# Nanobody edits against a TIGR03067 domain-containing protein

The target is a TIGR03067 domain-containing protein from Actinomycetes.

Target sequence: MRRLTGRWRIVEMDLWDRDAIDLVEPGFIELAADGTGQFGFIAVRGWMDCRTIERDSRTAVGFSWDGDDEGDQVSGRGWAALAQDATLEGHLFIHRGDDSGFRAEPYDRADRREGR

Starting nanobody (VHH), numbered sequentially along the chain: QGQLVESGGGLVQPGGSLRLSCADAGDDISGHIAAWYRQAPGKERELVARINADGSTNYADFVKGRFTISRDNAKSTLYLQMNSLKPEDTAMYYCARVRGIRSTRLYWGQGTRVTVSA

Modelled complex:
Amino acid sequence: MRRLTGRWRIVEMDLWDRDAIDLVEPGFIELAADGTGQFGFIAVRGWMDCRTIERDSRTAVGFSWDGDDEGDQVSGRGWAALAQDATLEGHLFIHRGDDSGFRAEPYDRADRREGR
Amino acid sequence: QGQLVESGGGLVQPGGSLRLSCADAGDDISGHIAAWYRQAPGKERELVARINADGSTNYADFVKGRFTISRDNAKSTLYLQMNSLKPEDTAMYYCARVRGIRSTRLYWGQGTRVTVSA
């Protein structure tokens, strides 16, 4: 869990282009050491309940979440794991809706590369 | 689902103005986030302006003070008023809106071309 903690910049999703991901704000996923977290992409904002899981001997979490999509109540599940290049990868599921893989980078490093 | 049709582009001199329109003939654009994006040749598409469901607005840093996004819910039409145009505003302009619950896709129009040149 500790190596996953912090703010991550979502740089890629399977279903959406970068400009769509960043519609409201730069896409992100943030994980706290206490097993809470949050994310935002497009118009979706989610609050996470994370549990440490084992995934191919990788540091990983599984999570459920609830949140908001333009005022509509939404919820779902997902997982996130460290990749060997120190990026975060995972999959996010909207309950009875779309699902998408994602890849994220440490937020501070991604901002420096984009000149932000 | 919805069909988005942009109009109002054209050739304009630096310092000039244009008003872009985006009609949503297939669905109601009100009550959802809608936005204008642009793409210049050889560049990535970028957000220009967003109007939220509650009517509040946000603008890219390069745009503040020159462009105004607005929406006429009765006409299901999104607008972008562009003033003080510069050559670097030359691009294809697209409107987009968020699709409803459980599908967070953006719908895109075909675009309208804006050319700012002396």
């Amino acid at each position: 869990m500790r190596r996953l903690t912090g703010r991550w910049r979502i740089v890629e999703m399977d279903l959406w282009d970068r400009d769509a991901i960043d519609l409201v704000e730069p896409g992100f996923i943030e994980l706290a050491a206490d097993g809470t977290g949050q994310f935002g992409f497009i118009a979706v904002r989610g609050w996470m309940d994370c549990r440490t899981i084992e995934r191919d001997s990788r540091t990983a979490v599984g999570f459920s979440w609830d949140g908001d999509d333009e005022g509509d109540q939404v919820s779902g599940r997902g997982w996130a794991a460290l990749a060997q290049d120190a990026t975060l990868e995972g999959h996010l599921f909207i309950h009875r809706g779309d699902d998408s893989g994602f890849r994220a980078e440490p937020y501070d490093r991604a901002d420096r590369r984009e000149g932000r | 689902q919805g069909q988005l049709v942009e109009s109002g582009g054209g050739l304009v001199q630096p310092g000039g103005s244009l008003r872009l329109s985006c009609a949503d003939a297939g669905d109601d654009i009100s009550g959802h986030i809608a936005a204008w994006y642009r793409q210049a040749p050889g560049k990535e598409r970028e957000l220009v302006a967003r109007i939220n469901a509650d009517g509040s607005t946000n603008y890219a840093d390069f745009v503040k003070g020159r462009f105004t996004i607005s929406r006429d819910n009765a006409k299901s039409t999104l607008y972008l008023q562009m003033n003080s145009l510069k050559p670097e505003d030359t691009a294809m302009y697209y409107c987009a809106r968020v699709r409803g619950i459980r599908s967070t896709r953006l719908y895109w129009g075909q675009g309208t071309r804006v050319t700012v040149s002396a």

All structures and outcomes here are model predictions, not experimental results.

## I33V/I101G/T104R

In the starting nanobody, the first baseline, I33 of CDR1 rests against target L23 and E70. In CDR3, I101 meets target D72, and T104 lies against target W16 and V44.

For the I33V/I101G/T104R variant, predicted binding is worse. No reliable pose emerges. Trimming two isoleucines may cost packing, and arginine may crowd the hydrophobic site at 104, but these effects cannot be separated.

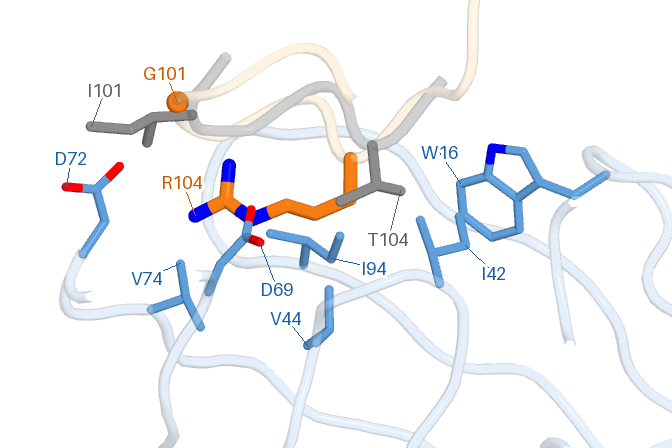
T104R and I101G near target W16, V44 and D72, with old side chains gray, new ones orange and target residues blue. These views use one predicted model apiece and draw its polar contacts as dashes; a bond that most other predictions lack is treated as absent in the text.

## H32N/R50F/S103M

H32 in CDR1 hydrogen-bonds to target E70, and R50 in CDR2 to the backbone of target L23 and V24. S103 in CDR3 only grazes target D98.

Of the baseline and this variant, the better predicted binder is the baseline. The variant's placement is uncertain. Phenylalanine cannot donate arginine's hydrogen bonds, which is one possible cause.

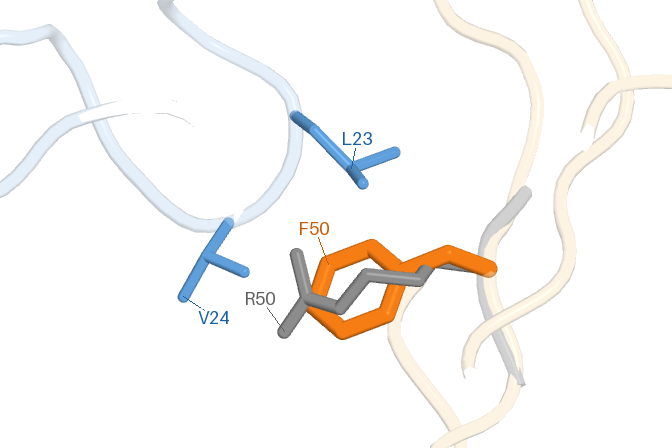
R50F overlaid on the baseline pose, beside target L23 and V24.

## H32R/I33N/R102N

H32 and I33 both engage target E70. R102 in CDR3 sits against the like-charged target R96 and pairs its backbone with that of target D98.

Against the baseline, H32R/I33N/R102N is predicted to leave the nanobody a poorer binder. Its contacts cannot be assigned. Any relief of charge repulsion may be outweighed by placing polar asparagine against target L23, or by the other changes.

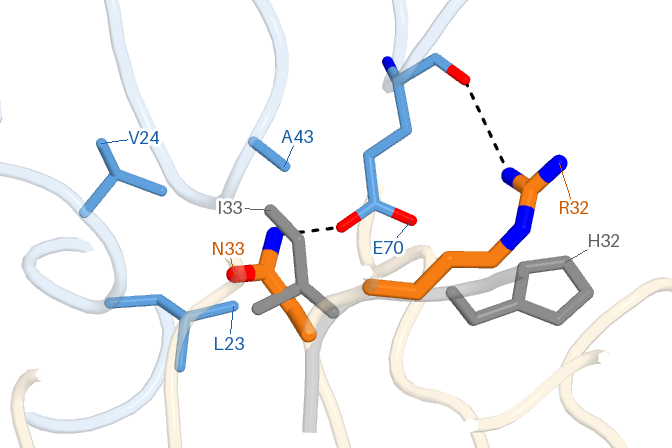
I33N and H32R near target L23, V24, A43 and E70.

## N52L

N52 in CDR2 has no consistent contact with the target.

The N52L variant's computed binding is weaker than the baseline's, and it has no dependable pose. The contacts do not explain this, though asparagine may help shape the loop.

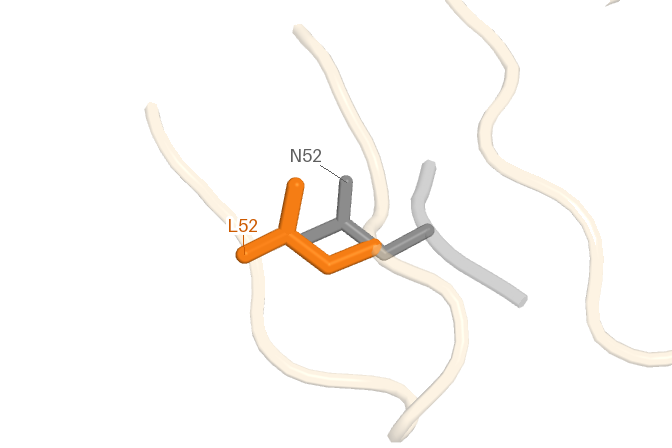
N52L, with no target residue near enough to draw.

## R50A/V98W/I101L

R50 holds target L23 and V24, while V98 and I101 in CDR3 touch target E70 and D72, respectively.

For this variant, the modelled interface binds worse. The complex is poorly defined. Alanine gives up the side-chain hydrogen bonds at 50, and tryptophan may be too large for the space at 98.

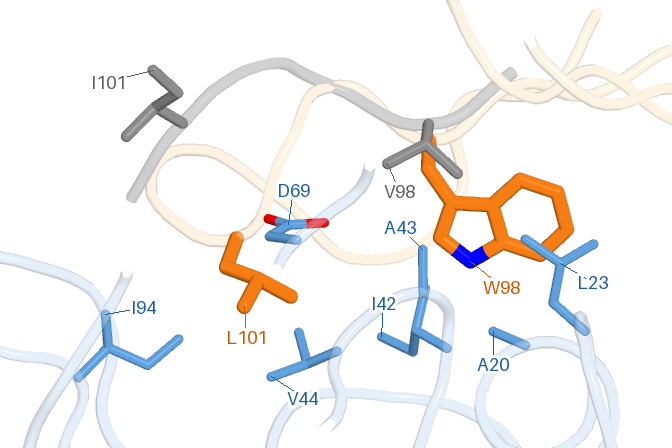
I101L and V98W overlaid on the baseline pose, near target L23, I42, V44 and D69.

## I101V/R102L/R105D

All three positions lie in CDR3. I101 contacts target D72, R102 contacts target R96 and D98, and R105 brushes target W16 and D98.

Between the baseline and I101V/R102L/R105D, the prediction favors the baseline. The variant finds no clear position on the target. Removing two positive charges and adding a negative one plausibly suits this acidic site poorly.

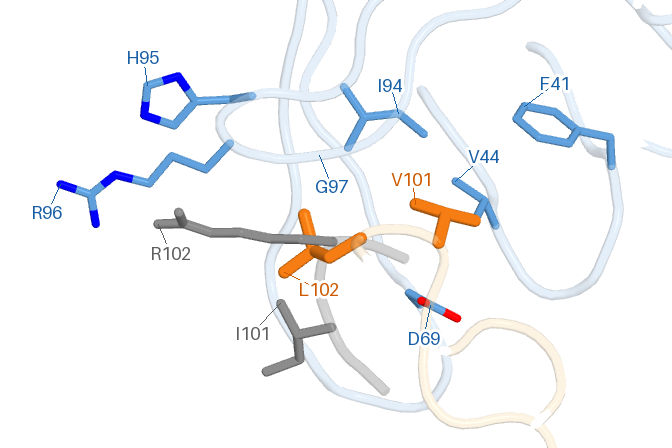
R102L and I101V near target D69, I94, H95 and R96.

## A53I

A53 in CDR2 carries only a methyl group and makes no lasting target contact.

A53I is predicted to make the nanobody a better binder, and it becomes the baseline. I53 reaches target E70, and H32 now packs against that glutamate too. T104 trades target V44 for F41 and I94, and the close charge pairing of R102 with target R96 disappears. The larger side chain probably helps by covering the nonpolar stem of the glutamate, though the CDR3 shifts may also contribute.

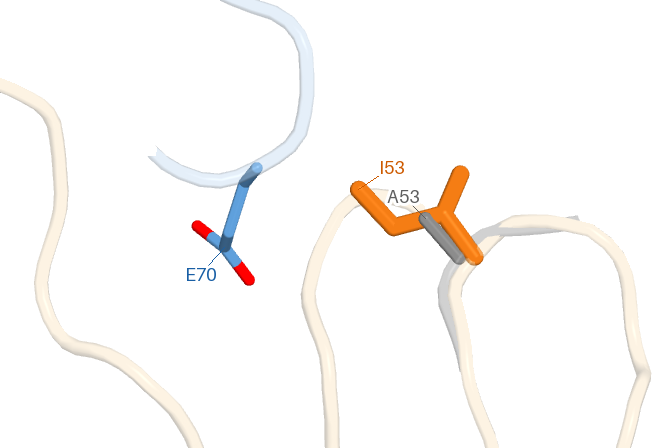
A53I beside target E70.

## R50L/R102W/S103K

R50 bonds to the backbone of target L23 and V24. R102 now lies along target I94, R96 and G97 and bonds to the backbone of target H95 and D98. S103 skims target D98.

This variant's expected binding is far weaker than the baseline's. No trustworthy pose is available. Both arginines donate hydrogen bonds to the target backbone, a job that hydrophobic replacements are unlikely to take over.

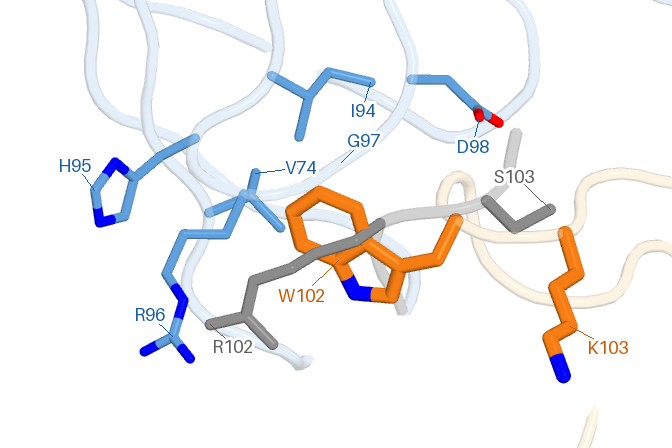
R102W and S103K near target I94, H95, R96 and D98.

## V98R/G100T/T104I

In CDR3, V98 touches target E70 and G100 just reaches target D69. T104 hydrogen-bonds to target W16 and D98 and nestles among target W16, F41 and I94.

For V98R/G100T/T104I, the interface is predicted to bind far worse. Its geometry is unresolved. Every edit adds bulk, so the loop may no longer fit, and the hydroxyl at 104 is also lost.

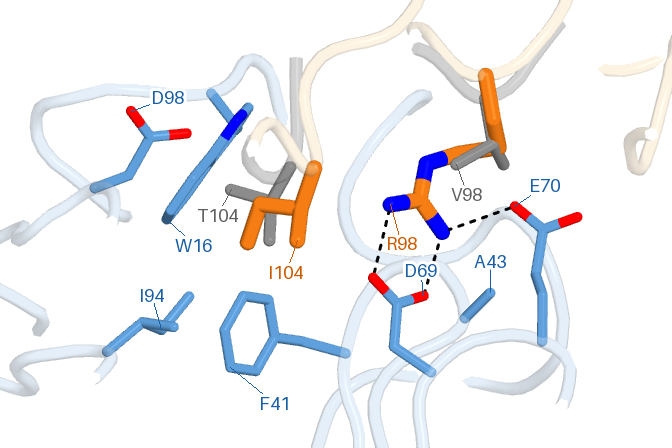
T104I and V98R near target W16, F41, E70 and I94.

## H32R/I53P/R102F

H32 and I53 both press on target E70, while R102 follows the target stretch from I94 to D98.

Of the two, baseline and variant, the baseline is by far the better predicted binder. The variant cannot be placed with confidence. Proline may distort CDR2, arginine may fit less neatly than histidine, and phenylalanine offers no side-chain hydrogen bond.

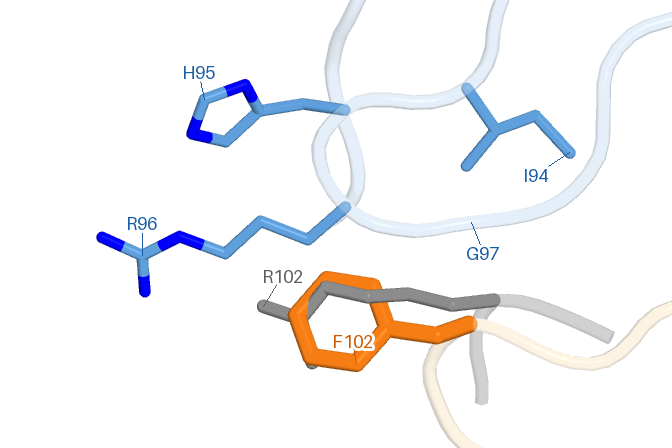
R102F near target I94, H95, R96 and G97.

## I33K/R102E/R105I

I33 sits against target L23 and E70, and R102 pairs with the backbone of target D98. R105 lightly touches target L15, W16 and D98.

Against the baseline, these edits are predicted to leave a far poorer binder. No firm pose results. Likely liabilities are a lysine charge against the target's leucine and a glutamate close to its aspartate.

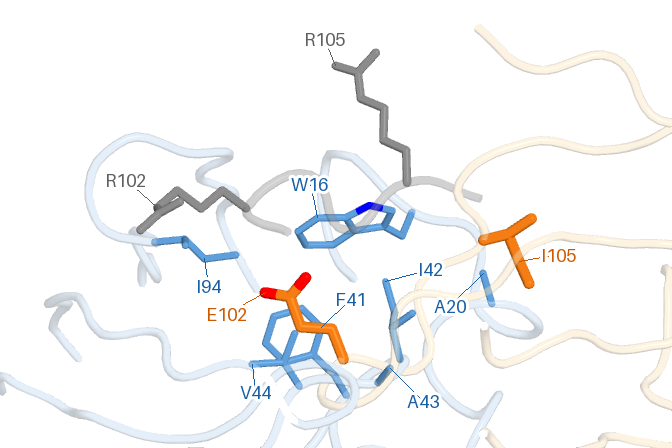
R102E and R105I overlaid on the baseline pose, near target W16, F41, I42 and I94.

## V98A/G100N/T104P

V98 contacts target E70, G100 grazes target D69, and T104 combines packing with hydrogen bonds to target W16 and D98.

The variant's modelled binding is weaker than the baseline's. A98 and N100 keep the same partners. P104 retains a backbone bond to target W16 and lies against target W16, V44 and I94, but the other hydrogen bonds at 104 vanish, as does H32 packing on target E70. Proline lacks both a hydroxyl and a backbone NH, which may account for part of the loss.

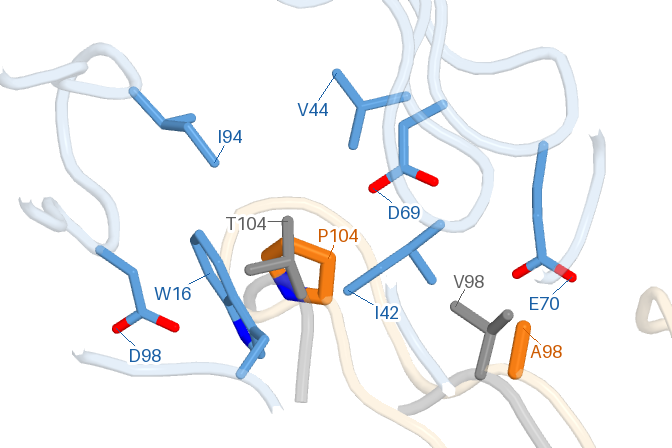
T104P and V98A near target W16, V44, E70 and I94.

## I33V

I33 rests on target L23 and E70, and its backbone hydrogen-bonds to that glutamate. Valine is one carbon smaller.

For the I33V variant, computed binding is far worse. V33 keeps the same contacts, and the only one lost is between T104 and target I94. Looser packing is possible, but the contacts do not explain so large a drop.

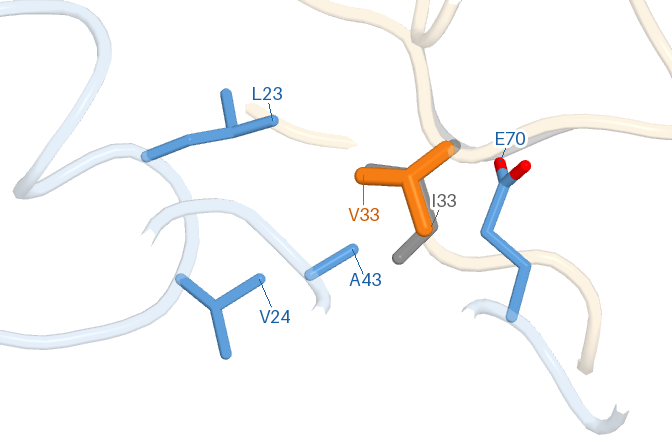
I33V near target L23, V24, A43 and E70.

## I101T

I101 leans on target D72. Threonine keeps the branched shape but is smaller and polar.

Of the baseline and I101T, neither is clearly the better predicted binder, so the baseline stays. T101 still touches target D72, and R102 gains a backbone hydrogen bond to target D69. Isoleucine's hydrophobic bulk appears dispensable here.

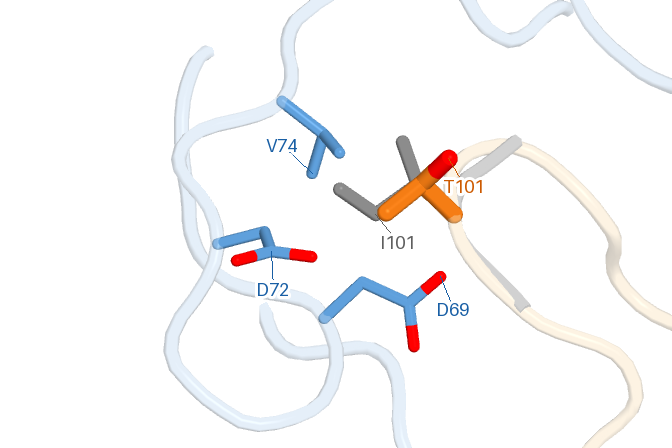
I101T near target D69, D72 and V74.

## I33F/I101F/S103K

I33 contacts target L23 and E70, I101 contacts target D72, and S103 sits at the edge of target D98.

I33F/I101F/S103K is predicted to leave the nanobody a far poorer binder than the baseline. The binding mode is uncertain. Rigid aromatic rings may overfill positions that accommodate branched side chains, though no single edit can be blamed.

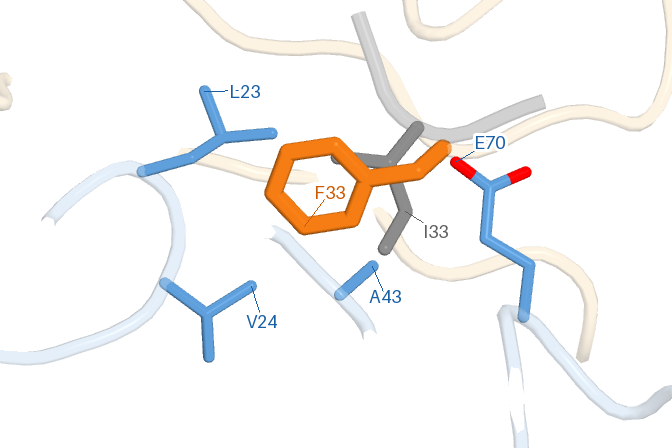
I33F near target L23, V24, A43 and E70.

## I101N/S103A/R105G

I101 lies against target D72. S103 and R105 make only glancing contacts, both with target D98 and R105 also with target L15 and W16.

This variant's predicted binding is stronger than the baseline's, and all three edits carry forward with A53I. N101 has no regular partner, A103 brushes target D69 and D98, and G105 brushes target W16 and I42. R102 loses its packing on target R96 and its backbone bond to target D98, and T104 leaves target F41. These losses do not explain the gain. Glycine may let CDR3 settle with less strain, but its effect is not isolated.

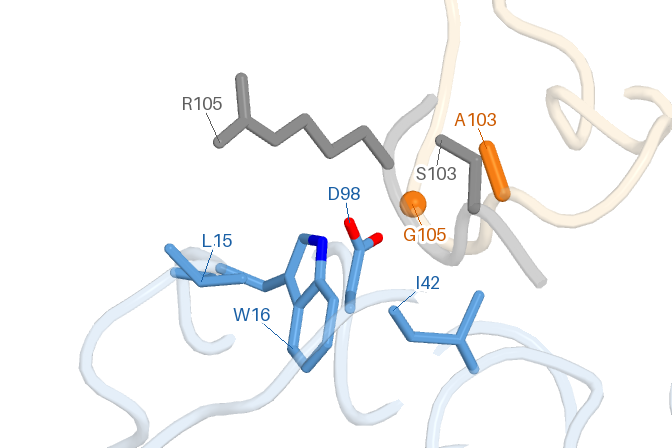
R105G and S103A near target L15, W16, I42 and D98.

## I33V/N101T/A103S

I33 still engages target L23 and E70, N101 lacks a stable contact, and A103 skims target D69 and D98. A103S restores the starting serine.

For I33V/N101T/A103S, the interface is predicted to bind better, and this design becomes the baseline. V33 keeps isoleucine's contacts, S103 grazes target D98, and T101 both touches and hydrogen-bonds to target D72. R102 gains backbone bonds to target D69 and D98 and packing on target I94, which T104 gives up.

The added hydrogen bonds are a plausible cause. Yet I33V alone is strongly unfavorable on the earlier baseline, where threonine at 101 is neutral, so their effects seem to depend on the surrounding sequence.

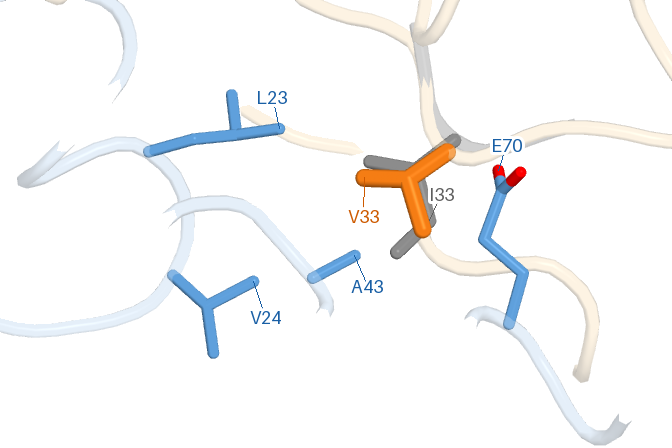
I33V beside target L23, V24, A43 and E70.

## I33V/A53I/I101T/R105G in the complex

The best design overall carries I33V/A53I/I101T/R105G. It is predicted to bind far better than the start, with a confidently modelled interface.

Its sequence: QGQLVESGGGLVQPGGSLRLSCADAGDDISGHVAAWYRQAPGKERELVARINIDGSTNYADFVKGRFTISRDNAKSTLYLQMNSLKPEDTAMYYCARVRGTRSTGLYWGQGTRVTVSA

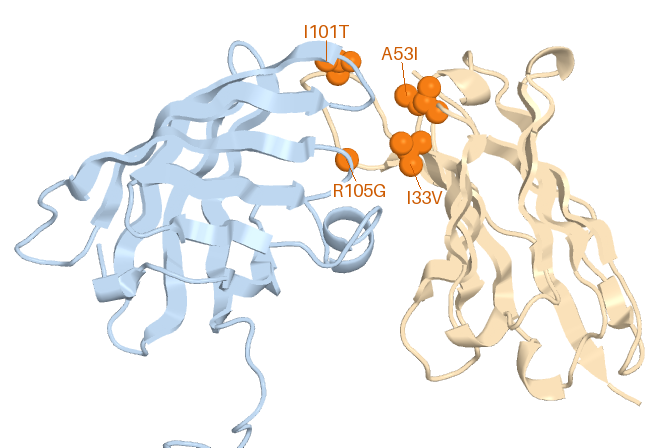
The whole complex, with the target pale blue, the nanobody pale orange and side chains that differ from the start as orange spheres.

## What the predictions favor

The predictions favor surrounding target E70 with a hydrogen-bonding histidine at binder position 32 and branched aliphatic side chains at 33, 53 and 98. Isoleucine at 53 is the only improvement traced to a single edit. The choice between isoleucine and valine at 33 depends on context.

Favored designs keep R50, which bonds to the backbone of target L23 and V24. Framework residues Y37, R45 and W108 gather around target D19, and L106 in CDR3 covers target A20, though no design tests these four.

In CDR3, the best design offers a small hydrogen-bond donor, T101, to target D72. R102 lies along target I94 and R96 while its backbone bonds to target D69 and D98. Compact T104 fits against target W16 and I42, and position 105 needs no side chain in this setting.

The predictions disfavor replacing H32, R50, R102 or T104, putting polar or aromatic residues at 33, and adding bulk at 98, although that evidence comes from combined edits. They also favor keeping N52, where leucine alone weakens predicted binding even though the asparagine has no steady partner on the target.